Variants of an antibody Fv against a lysine-rich protein surface

A protein surface crowded with lysines poses a double problem for a binder. The positive charges call for acidic partners, yet lysine's long, flexible chain must also be covered, and any greasy residues nearby need contacts of their own. The target here, an NfeD-like C-terminal domain-containing protein from Bacteroidota, has such a site. Lys30, Lys32 and Lys34 lead into the aromatic run Tyr35, Phe36 and Tyr37; Lys57, Gly58, Lys59 and Ser60 lie close by, and Val48 and Val53 offer a small hydrophobic patch.

The binder is an antibody Fv. Its residues carry the prefixes H: and L: for the heavy and light chains, numbered sequentially along each chain; residues without a prefix are the target's. Nothing described here was made or tested in a laboratory: structures and binding outcomes alike are computed predictions.

Target sequence: MESRIVNDFKGWSGDTIFELQNGQIWKQDKYKYKYFYAHRPKATIVKVGSKYVLTVKGKSIRVKKIK

Starting design, heavy and light chains: VH: EVQLVESGGGLIQPGGSLRLSCAASGFTVEDENLSWVRQAPGKGLEWVSVIHDTGLILYADSVKGRFTISRDNSKNTLYLQMSSLRAEDTAVYYCAREEGTAFGYWGQGTMVTVSS VL: DIQMTQSPFTLSASVGDRVTITCRASQSISDLLNWYQQKPGKAPKLLIYAASKLQSGVPSRFSGSESGTDFTLTISSLQPEDFATYYCQQSDSLPWTFGQGTKVEIK

Folding the sequences together gives this model.
């Protein structure tokens, strides 16, 4: 799945919510932080094993879908 | 203390195969983003491949289809399986761990020489 | 790919000199620029991350700055242990790319 993040993106900080242009909302599912800026970047979400992984600009984080 | 120790380098003929190992201590390889970075003699540094804690794997275009990165969590070890080796693959190969958005930890490297 | 153009390639200096090394990115990389020191036969060592932040254990004579796509590493007073090769590296986009290096030599 590929969509853009709707706003300015600053990476993730432990509890980050990712709102996508396609209407989906995902939440960070691992306690980690990585700061980097991108304006409305493409986000790819794929299933890896039993988990979902969000990738932005080659940087990845485990995520769970929030309705 | 974080340590990374590479091994498996050597002299190989073009077209040959070689597997590099990076033994990690002070952290779990499954939890970190780990890369191979190489340096040809007299040249600069070149990123080769990464495996993320998420399982995401990425390669530089110059090695796609020839190199395979992997890890064995039971041995706490990162691997680089190299095949179809070329002279331009001659380099010192470093194992590196990300810290934030930089390579904060490096091994001492292992030399791979590809020569007829 | 993002090209990192580093200058100068070689720099001769004396102990106590102020040394400045520059690195230009071929496109915007925000502050995602790192500096490494490498001595002969050794692995690179991280000095500066996020353009200007000093890595733990690195002497305060090292500093980094940015202006647009231009990045600068400064050594305020060169010490004997600072003779080495310095690399910049961008971590904004894959493939992560390095400058060609700047060798700092004793004059």
């Amino acid at each position: 799945m590929e969509s853009r993040i709707v706003n300015d993106f600053k990476g993730w900080s432990g509890d980050t919510i990712f709102e996508l242009q396609n209407g989906q909302i995902w939440k960070q599912d691992k306690y980690k932080y990585k700061y980097f800026y991108a304006h409305r970047p493409k986000a790819t979400i794929v299933k890896v094993g039993s988990k979902y992984v969000l990738t932005v600009k080659g940087k990845s984080i485990r995520v769970k879908k929030i309705k | 203390e974080v340590q990374l120790v590479e091994s498996g380098g050597g002299l190989i003929q073009p077209g040959g195969s070689l597997r590099l190992s990076c033994a990690a201590s002070g952290f779990t390889v499954e939890d970190e983003n780990l890369s191979w970075v190489r340096q040809a003699p007299g040249k600069g540094l070149e990123w080769v491949s990464v495996i993320h804690d998420t399982g995401l794997i990425l390669y530089a275009d110059s090695v796609k289809g020839r190199f395979t990165i992997s890890r064995d969590n039971s041995k706490n070890t990162l691997y680089l399986q190299m095949s179809s080796l070329r002279a331009e693959d001659t380099a010192v190969y470093y194992c590196a761990r990300e810290e934030g958005t930089a390579f904060g930890y490096w091994g001492q490297g292992t030399m791979v020489t590809v020569s007829s | 790919d993002i090209q990192m153009t580093q200058s100068p390639f070689t720099l001769s200096a004396s102990v106590g000199d102020r040394v400045t090394i520059t690195c230009r990115a071929s496109q915007s990389i925000s502050d995602l620029l790192n500096w490494y020191q490498q001595k002969p036969g050794k692995a690179p060592k991280l000095l500066i991350y996020a353009a200007s932040k000093l890595q733990s254990g690195v002497p305060s004579r090292f500093s980094g700055s940015e202006s647009g796509t231009d990045f600068t590493l400064t050594i305020s007073s060169l010490q004997p242990e600072d003779f080495a090769t310095y690399y910049c590296q961008q971590s904004d986009s894959l493939p992560w790319t390095f400058g060609q290096g700047t060798k700092v030599e004793i004059k």

In the modelled starting complex, H:Asp53 formed salt bridges with Lys30 and Lys32, H:Glu98 with Lys34, and L:Asp92 with Lys57. H:His52 lay against Lys59 and hydrogen-bonded to Ser60, H:Thr54 covered Val53, Ser60 and Ile61, and L:Leu32 rested on Phe36.

The first variant combined four swaps: H:D53N, H:G100R, L:L32F and L:S93T. It was predicted to bind far worse than the starting design, which therefore remained the best design so far. H:Asp53 had paired with two lysines, the backbone of H:Gly100 had hydrogen-bonded to Lys34, L:Leu32 had covered Phe36, and L:Ser93 had sat loosely near Lys57 and Lys59. The model gave no reliable placement for the replacements. Losing an acid and adding an arginine probably suited this positive surface poorly, but the four effects cannot be separated.

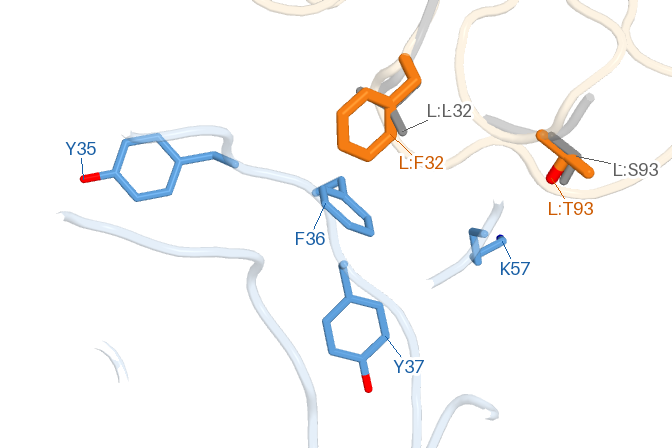
L:L32F and L:S93T laid onto the earlier pose, with the old side chains in gray, the new ones in orange and the target's Tyr35, Phe36, Tyr37 and Lys57 in blue. Only one of the repeated predictions is pictured each time, with dashes for its possible hydrogen bonds; only those that persist from model to model count as bonds in the text.

The next variant carried one swap in the first light-chain loop, L:S30E. It too was predicted to bind far worse, and the starting design stayed in place. L:Ser30 had made only slight contact with Tyr37. Glutamate brought a charge to a spot whose nearest neighbor was an aromatic ring, which may have been a poor match, though no dependable pose was available to confirm it.

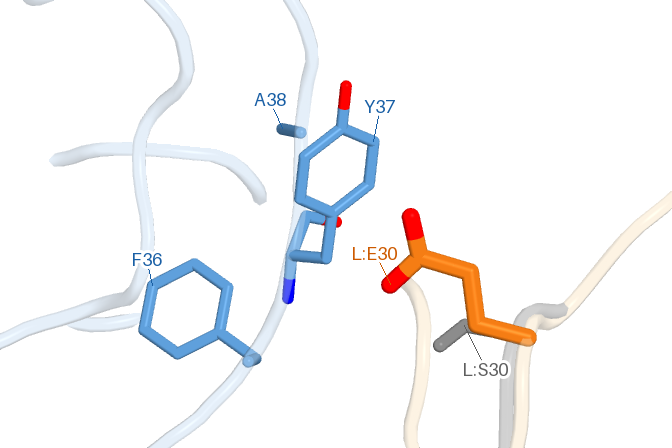
L:S30E laid onto the earlier pose, near Phe36, Tyr37 and Ala38.

H:D53N was then tried alone, in the second heavy-chain loop. This single swap was predicted to bind far worse, so the starting aspartate was kept. Asparagine is nearly the same size as aspartate but has no charge, so the likely cost was the pair of salt bridges to Lys30 and Lys32. The variant's own contacts were too uncertain to read.

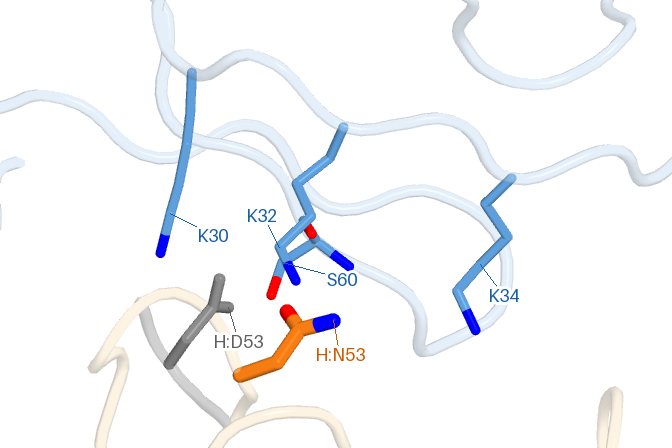
H:D53N near Lys30, Lys32, Lys34 and Ser60.

L:D92R reversed a charge in the third light-chain loop. The variant was predicted to bind far worse and was not carried forward. L:Asp92 had formed a salt bridge with Lys57, while its backbone hydrogen-bonded to Lys59. Arginine would place positive charge against positive charge, and repulsion is the probable reason, although the new pose could not be trusted.

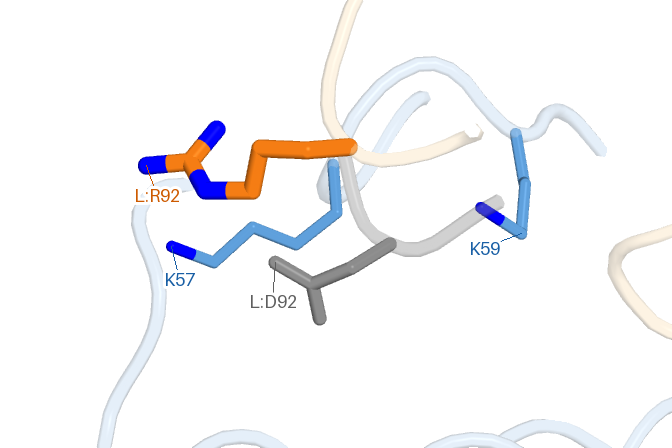
L:D92R near Lys57 and Lys59.

H:N33D introduced an acid in the first heavy-chain loop. It was predicted to bind better than the starting design and became the best design so far. H:Asn33 had only grazed Lys34; H:Asp33 sat loosely near both Lys32 and Lys34. Elsewhere, H:Leu56 now covered Val48 and Val53 and H:Thr101 lay against Lys59, while the backbone hydrogen bond from L:Asp92 to Lys59 disappeared. A negative charge close to two lysines plausibly helped, even without a firm salt bridge.

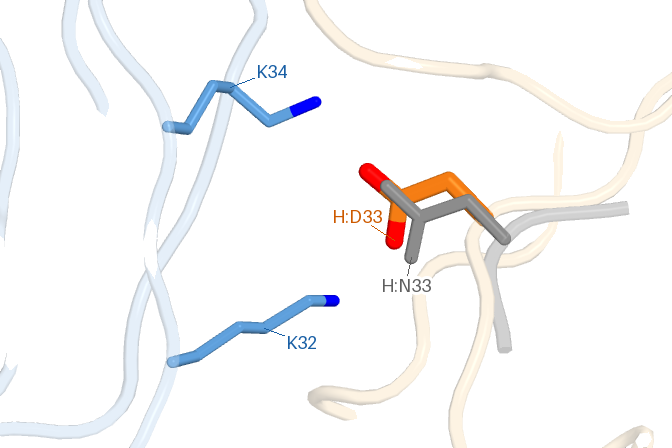
H:N33D near Lys32 and Lys34.

Onto that design went four swaps together: H:T101N, L:S30Y, L:L32R and L:W96Y. The combination was predicted to bind better again, and it became the best design so far. H:Asn101 lay against Lys34 and hydrogen-bonded to Lys59 and to the backbone of Tyr35. L:Tyr30 rested on Tyr37, where serine had made little contact. L:Arg32 covered Tyr35 and Phe36 and hydrogen-bonded to the backbone of Tyr35. L:Tyr96, by contrast, gave up tryptophan's contact with Gly58 for a slight one with Lys59. H:Asp33 now formed a salt bridge with Lys34, and H:Asp31 lost one with Lys30. Richer contact with the aromatic stretch may explain the gain, but no single swap can claim it.

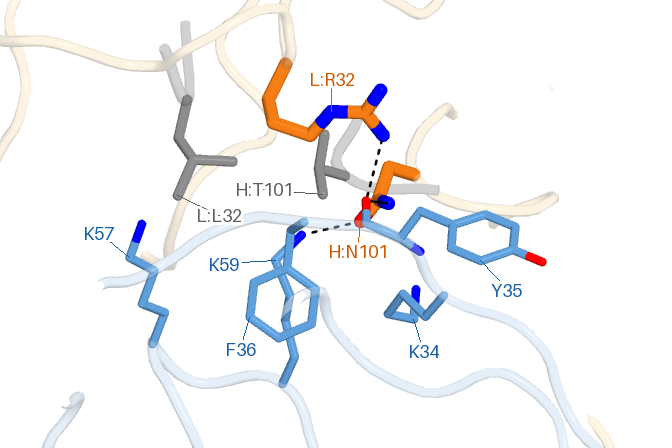
H:T101N and L:L32R near Lys34, Tyr35, Phe36, Lys57 and Lys59.

H:L58H followed, at the end of the second heavy-chain loop. It was predicted to bind far worse, leaving the four-swap design as the best so far. Residue 58 touched Gly58 only lightly before and after, so its own contacts do not account for the result. The changes were in its neighbors: H:His52 left Lys59 and Ser60 for the backbone of Gly58, and H:Asn101 lost its hydrogen bond to Lys59. Polar histidine may have been a poor stand-in for greasy leucine here.

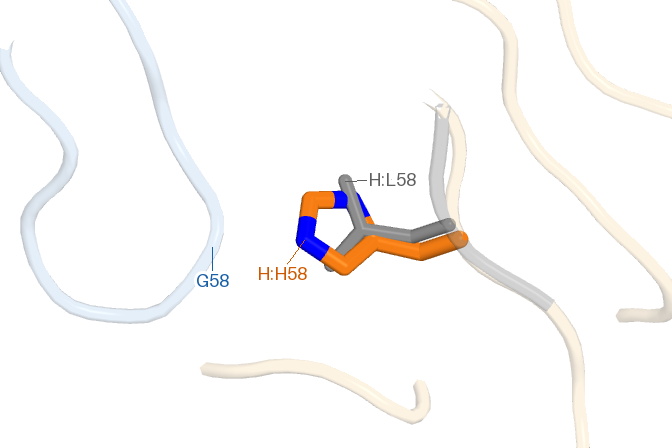
H:L58H near Gly58.

H:D33Q removed the acid gained two steps earlier. This variant was predicted to bind far worse, and H:Asp33 was retained. The aspartate had bridged Lys32 and Lys34; glutamine only brushed Lys34. H:His52 also lost its contacts with Lys59 and Ser60, and L:Arg32 moved off Tyr35. Glutamine is polar but uncharged, so the missing negative charge is the likeliest cause.

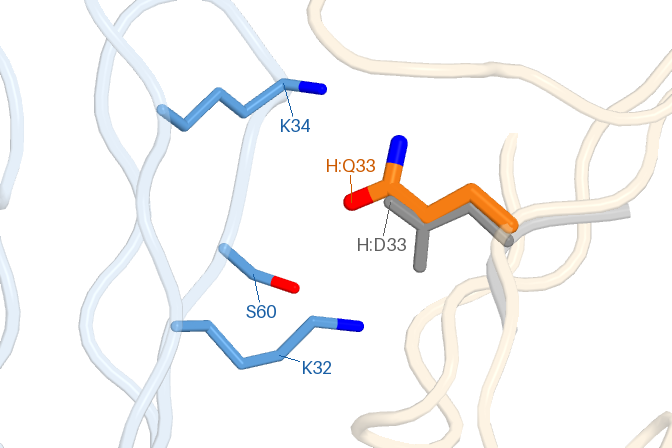
H:D33Q near Lys32, Lys34 and Ser60.

H:E98R reversed a charge in the third heavy-chain loop. It was predicted to bind far worse, and the best design so far was unchanged. H:Glu98 had held Lys34 in a salt bridge. Arginine would instead be expected to repel that lysine, though the model offered no reliable view of it.

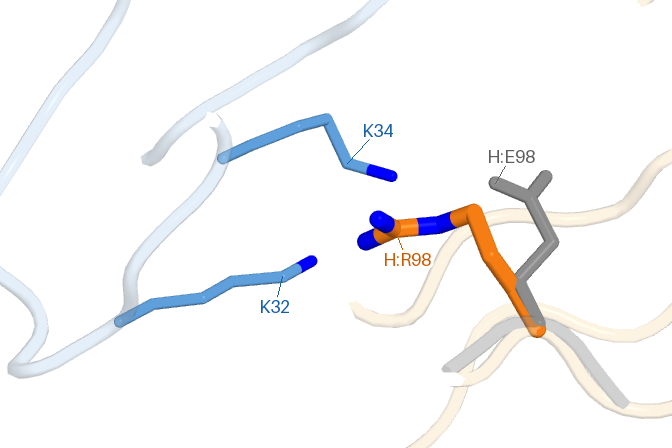
H:E98R laid onto the earlier pose, near Lys32 and Lys34.

Four swaps came next: H:T54M, H:G100A, H:N101G and L:R32Y. Together they were predicted to bind far worse, so none was kept. H:Thr54 had hydrogen-bonded to Ser60 while covering Val53 and Ile61; H:Gly100 had offered its backbone to Lys34; H:Asn101 and L:Arg32 had both hydrogen-bonded to the backbone of Tyr35. Methionine and glycine lack the side-chain hydrogen-bonding groups they replaced, a plausible loss, but the pose was unreliable and the blame cannot be divided.

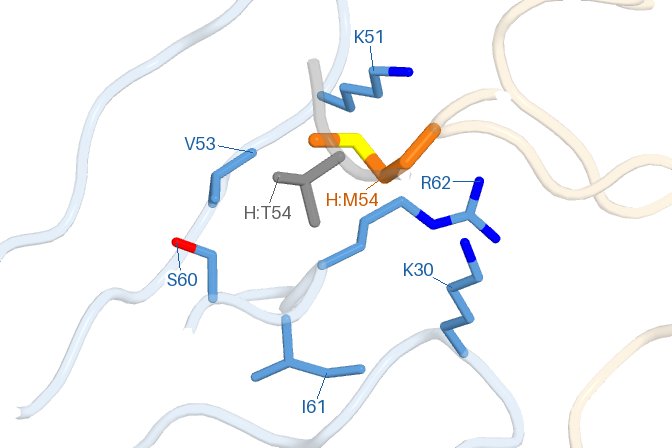
H:T54M near Lys30, Lys51, Val53, Ser60, Ile61 and Arg62.

H:E98Y tested a neutral aromatic where arginine had been tried. It was also predicted to bind far worse, and H:Glu98 stayed. Tyrosine could in principle lie along a lysine chain, but it cannot supply the negative charge that had paired with Lys34. That is the probable cost, with no trustworthy pose to check it against.

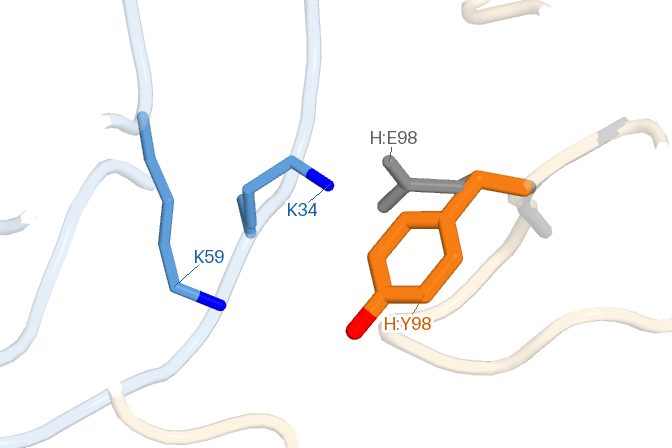
H:E98Y laid onto the earlier pose, near Lys34 and Lys59.

The following variant joined H:D31S, H:E98D, L:D92I and L:Y96W. It was predicted to bind far worse and was set aside. H:Asp31 had made only light contact with Lys30, and L:Tyr96 with Lys59, whereas H:Glu98 and L:Asp92 had salt bridges to Lys34 and Lys57. Two swaps removed acids and a third shortened one, which probably weakened the match to the lysines; the uncertain pose does not show which mattered most.

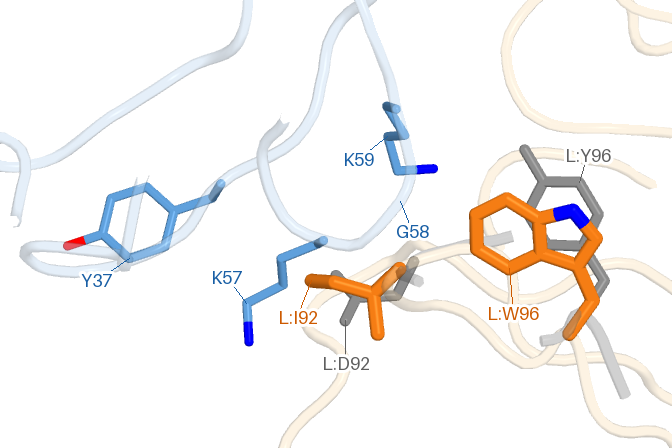
L:D92I and L:Y96W near Tyr37, Lys57, Gly58 and Lys59.

H:H52Y exchanged one aromatic ring for a larger one. The variant was predicted to bind far worse, and the histidine remained. Tyrosine kept contact with Lys59 and gained Gly58, including a hydrogen bond to its backbone, but the bond to Ser60 was gone. H:Leu56 also left Val48 and Val53, and H:Asn101 lost its hydrogen bond to Lys59. The bulkier side chain may have disturbed its neighbors, so that local gains did not pay for losses elsewhere.

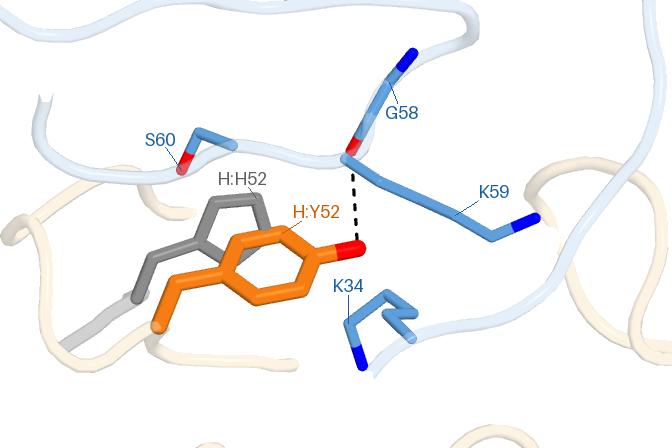
H:H52Y near Lys34, Gly58, Lys59 and Ser60.

Another four-swap variant brought in H:D33Y, L:Y30F, L:D92E and L:S93D. It was predicted to bind worse, though not by the large margin seen in many others, and the best design so far stood. H:Tyr33 lay against Lys32 and Lys34 and hydrogen-bonded to the backbone of Ser60. L:Phe30 kept the contact with Tyr37, L:Glu92 turned to Phe36 and the backbone of Tyr37, and L:Asp93 took over the salt bridge to Lys57. Against these gains, H:Asp53 lost its salt bridge with Lys32 and H:Leu56 its valines. That lost hydrophobic contact may have contributed, but the swaps cannot be judged separately.

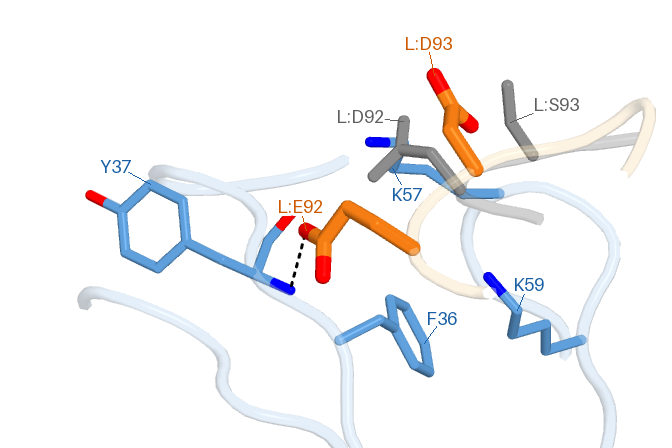
L:D92E and L:S93D near Phe36, Tyr37, Lys57 and Lys59.

L:S93D was then made by itself. Alone, it was predicted to bind far worse, and L:Ser93 was kept. Serine and aspartate both lay against Lys57, yet the aspartate formed no salt bridge in this model. H:Leu56 again left Val48 and Val53, and H:Asn101 lost Lys59. A second acid beside L:Asp92 may have been unfavorable through repulsion, but the contacts do not settle the matter.

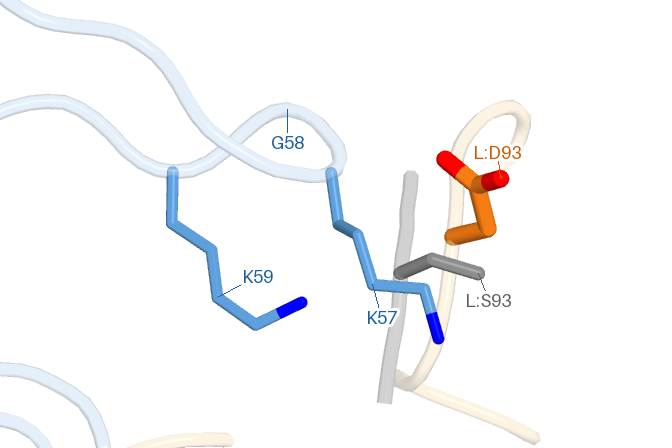
L:S93D near Lys57, Gly58 and Lys59.

The next combination was H:D53K, H:T54R, L:D92Q and L:S93F. It was predicted to bind far worse, and the best design so far held. H:Asp53 had paired with Lys30 and Lys32, H:Thr54 had fitted against Val53, Ser60 and Ile61, and both light-chain residues had contacted Lys57. Two added positive charges and two lost acids probably clashed with the surface's own charge, though no reliable pose emerged and the shares are unknown.

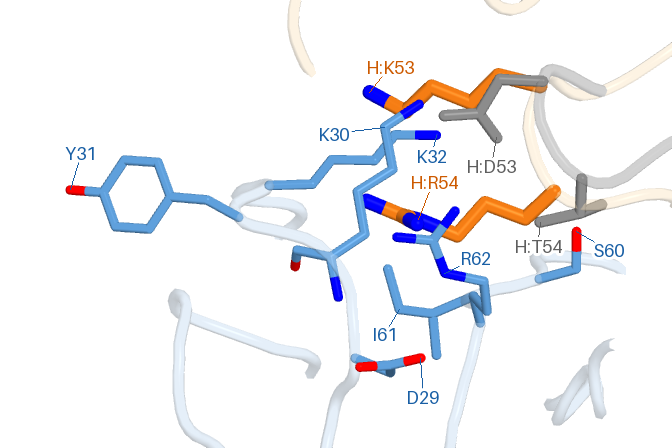
H:D53K and H:T54R laid onto the earlier pose, near Asp29, Lys30, Tyr31, Lys32, Ser60, Ile61 and Arg62.

H:H52N, L:Y30M, L:D92W and L:Y96E were also combined. The result was predicted to bind far worse, and nothing was carried forward. The swaps replaced the histidine on Lys59 and Ser60, the tyrosine on Tyr37, the acid paired with Lys57, and a tyrosine lightly touching Lys59. Losing L:Asp92's charge is one likely contributor; the untrustworthy pose leaves the rest open.

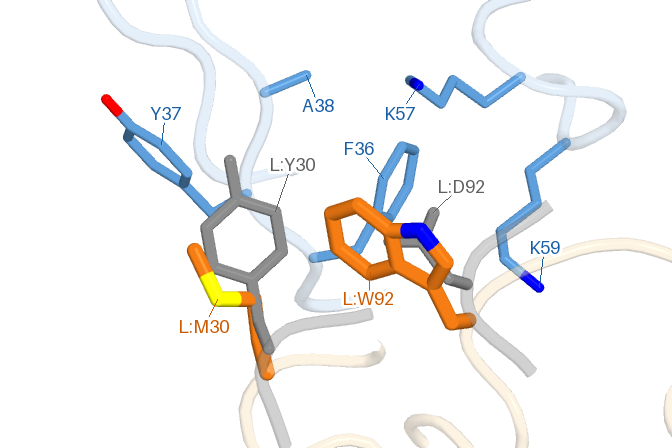
L:Y30M and L:D92W near Phe36, Tyr37, Ala38, Lys57 and Lys59.

The last variant combined H:D33L, H:L58S, H:N101Q and L:S91R. It was predicted to bind far worse and was not adopted. H:Asp33 had bridged Lys32 and Lys34, H:Asn101 had linked Lys34, Tyr35 and Lys59, and the backbone of L:Ser91 had hydrogen-bonded to Lys59. Removing an acid and adding an arginine probably worked against the lysines, but with no dependable pose the individual effects stay hidden.

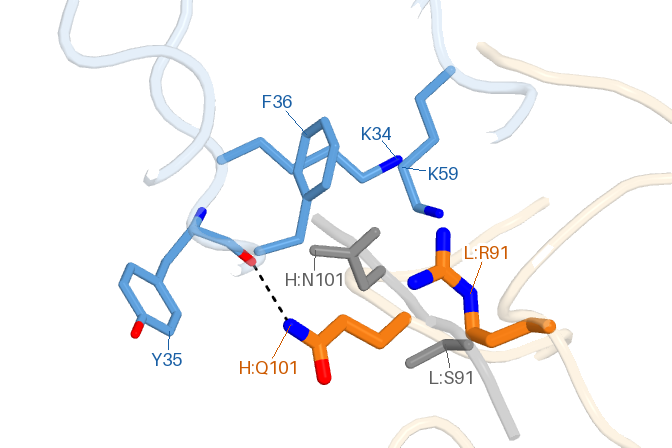
H:N101Q and L:S91R near Lys34, Tyr35, Phe36 and Lys59.

The overall best was therefore the design carrying H:N33D, H:T101N, L:S30Y, L:L32R and L:W96Y, predicted to bind far better than the start, with moderate confidence in its modelled interface.

Final design, heavy and light chains: VH: EVQLVESGGGLIQPGGSLRLSCAASGFTVEDEDLSWVRQAPGKGLEWVSVIHDTGLILYADSVKGRFTISRDNSKNTLYLQMSSLRAEDTAVYYCAREEGNAFGYWGQGTMVTVSS VL: DIQMTQSPFTLSASVGDRVTITCRASQSIYDRLNWYQQKPGKAPKLLIYAASKLQSGVPSRFSGSESGTDFTLTISSLQPEDFATYYCQQSDSLPYTFGQGTKVEIK

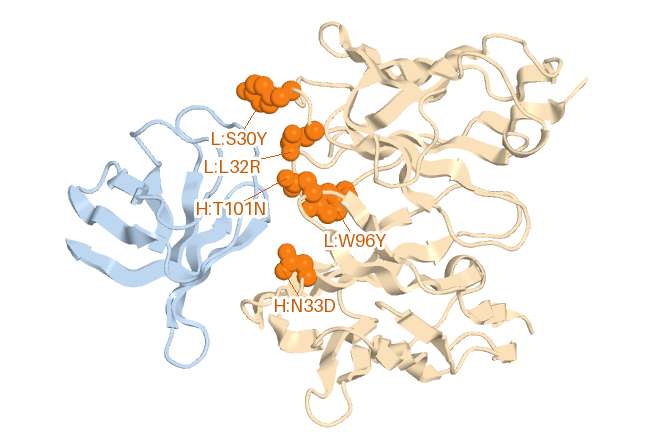
The whole final complex, with the target in pale blue, the binder in pale orange and the side chains that differ from the start as orange spheres.

Above all, the predictions favor acids placed against the target's lysines. H:Asp33 and H:Asp53 face Lys30, Lys32 and Lys34, H:Glu98 faces Lys34, and L:Asp92 faces Lys57. Single swaps that neutralized or reversed these charges were all predicted to be costly. More acid is not automatically better, however: L:S30E and L:S93D each fared far worse alone.

Between the charges, the predictions favor keeping H:His52 on Lys59 and Ser60, since tyrosine there did far worse, and keeping leucine at H:58 rather than histidine. H:Leu56 on Val48 and Val53 was never changed itself, but it lost that contact in several weaker variants. H:Asn101, L:Tyr30 and L:Arg32 suit the Tyr35 to Tyr37 stretch in the model, though they arrived together with L:Tyr96 and their separate worth is unproven. H:Thr54, H:Gly100 and L:Ser91 are best left alone for now, as their replacements were tried only in losing combinations. What to avoid is clearest where an acid already meets a lysine: a neutral or positive side chain there.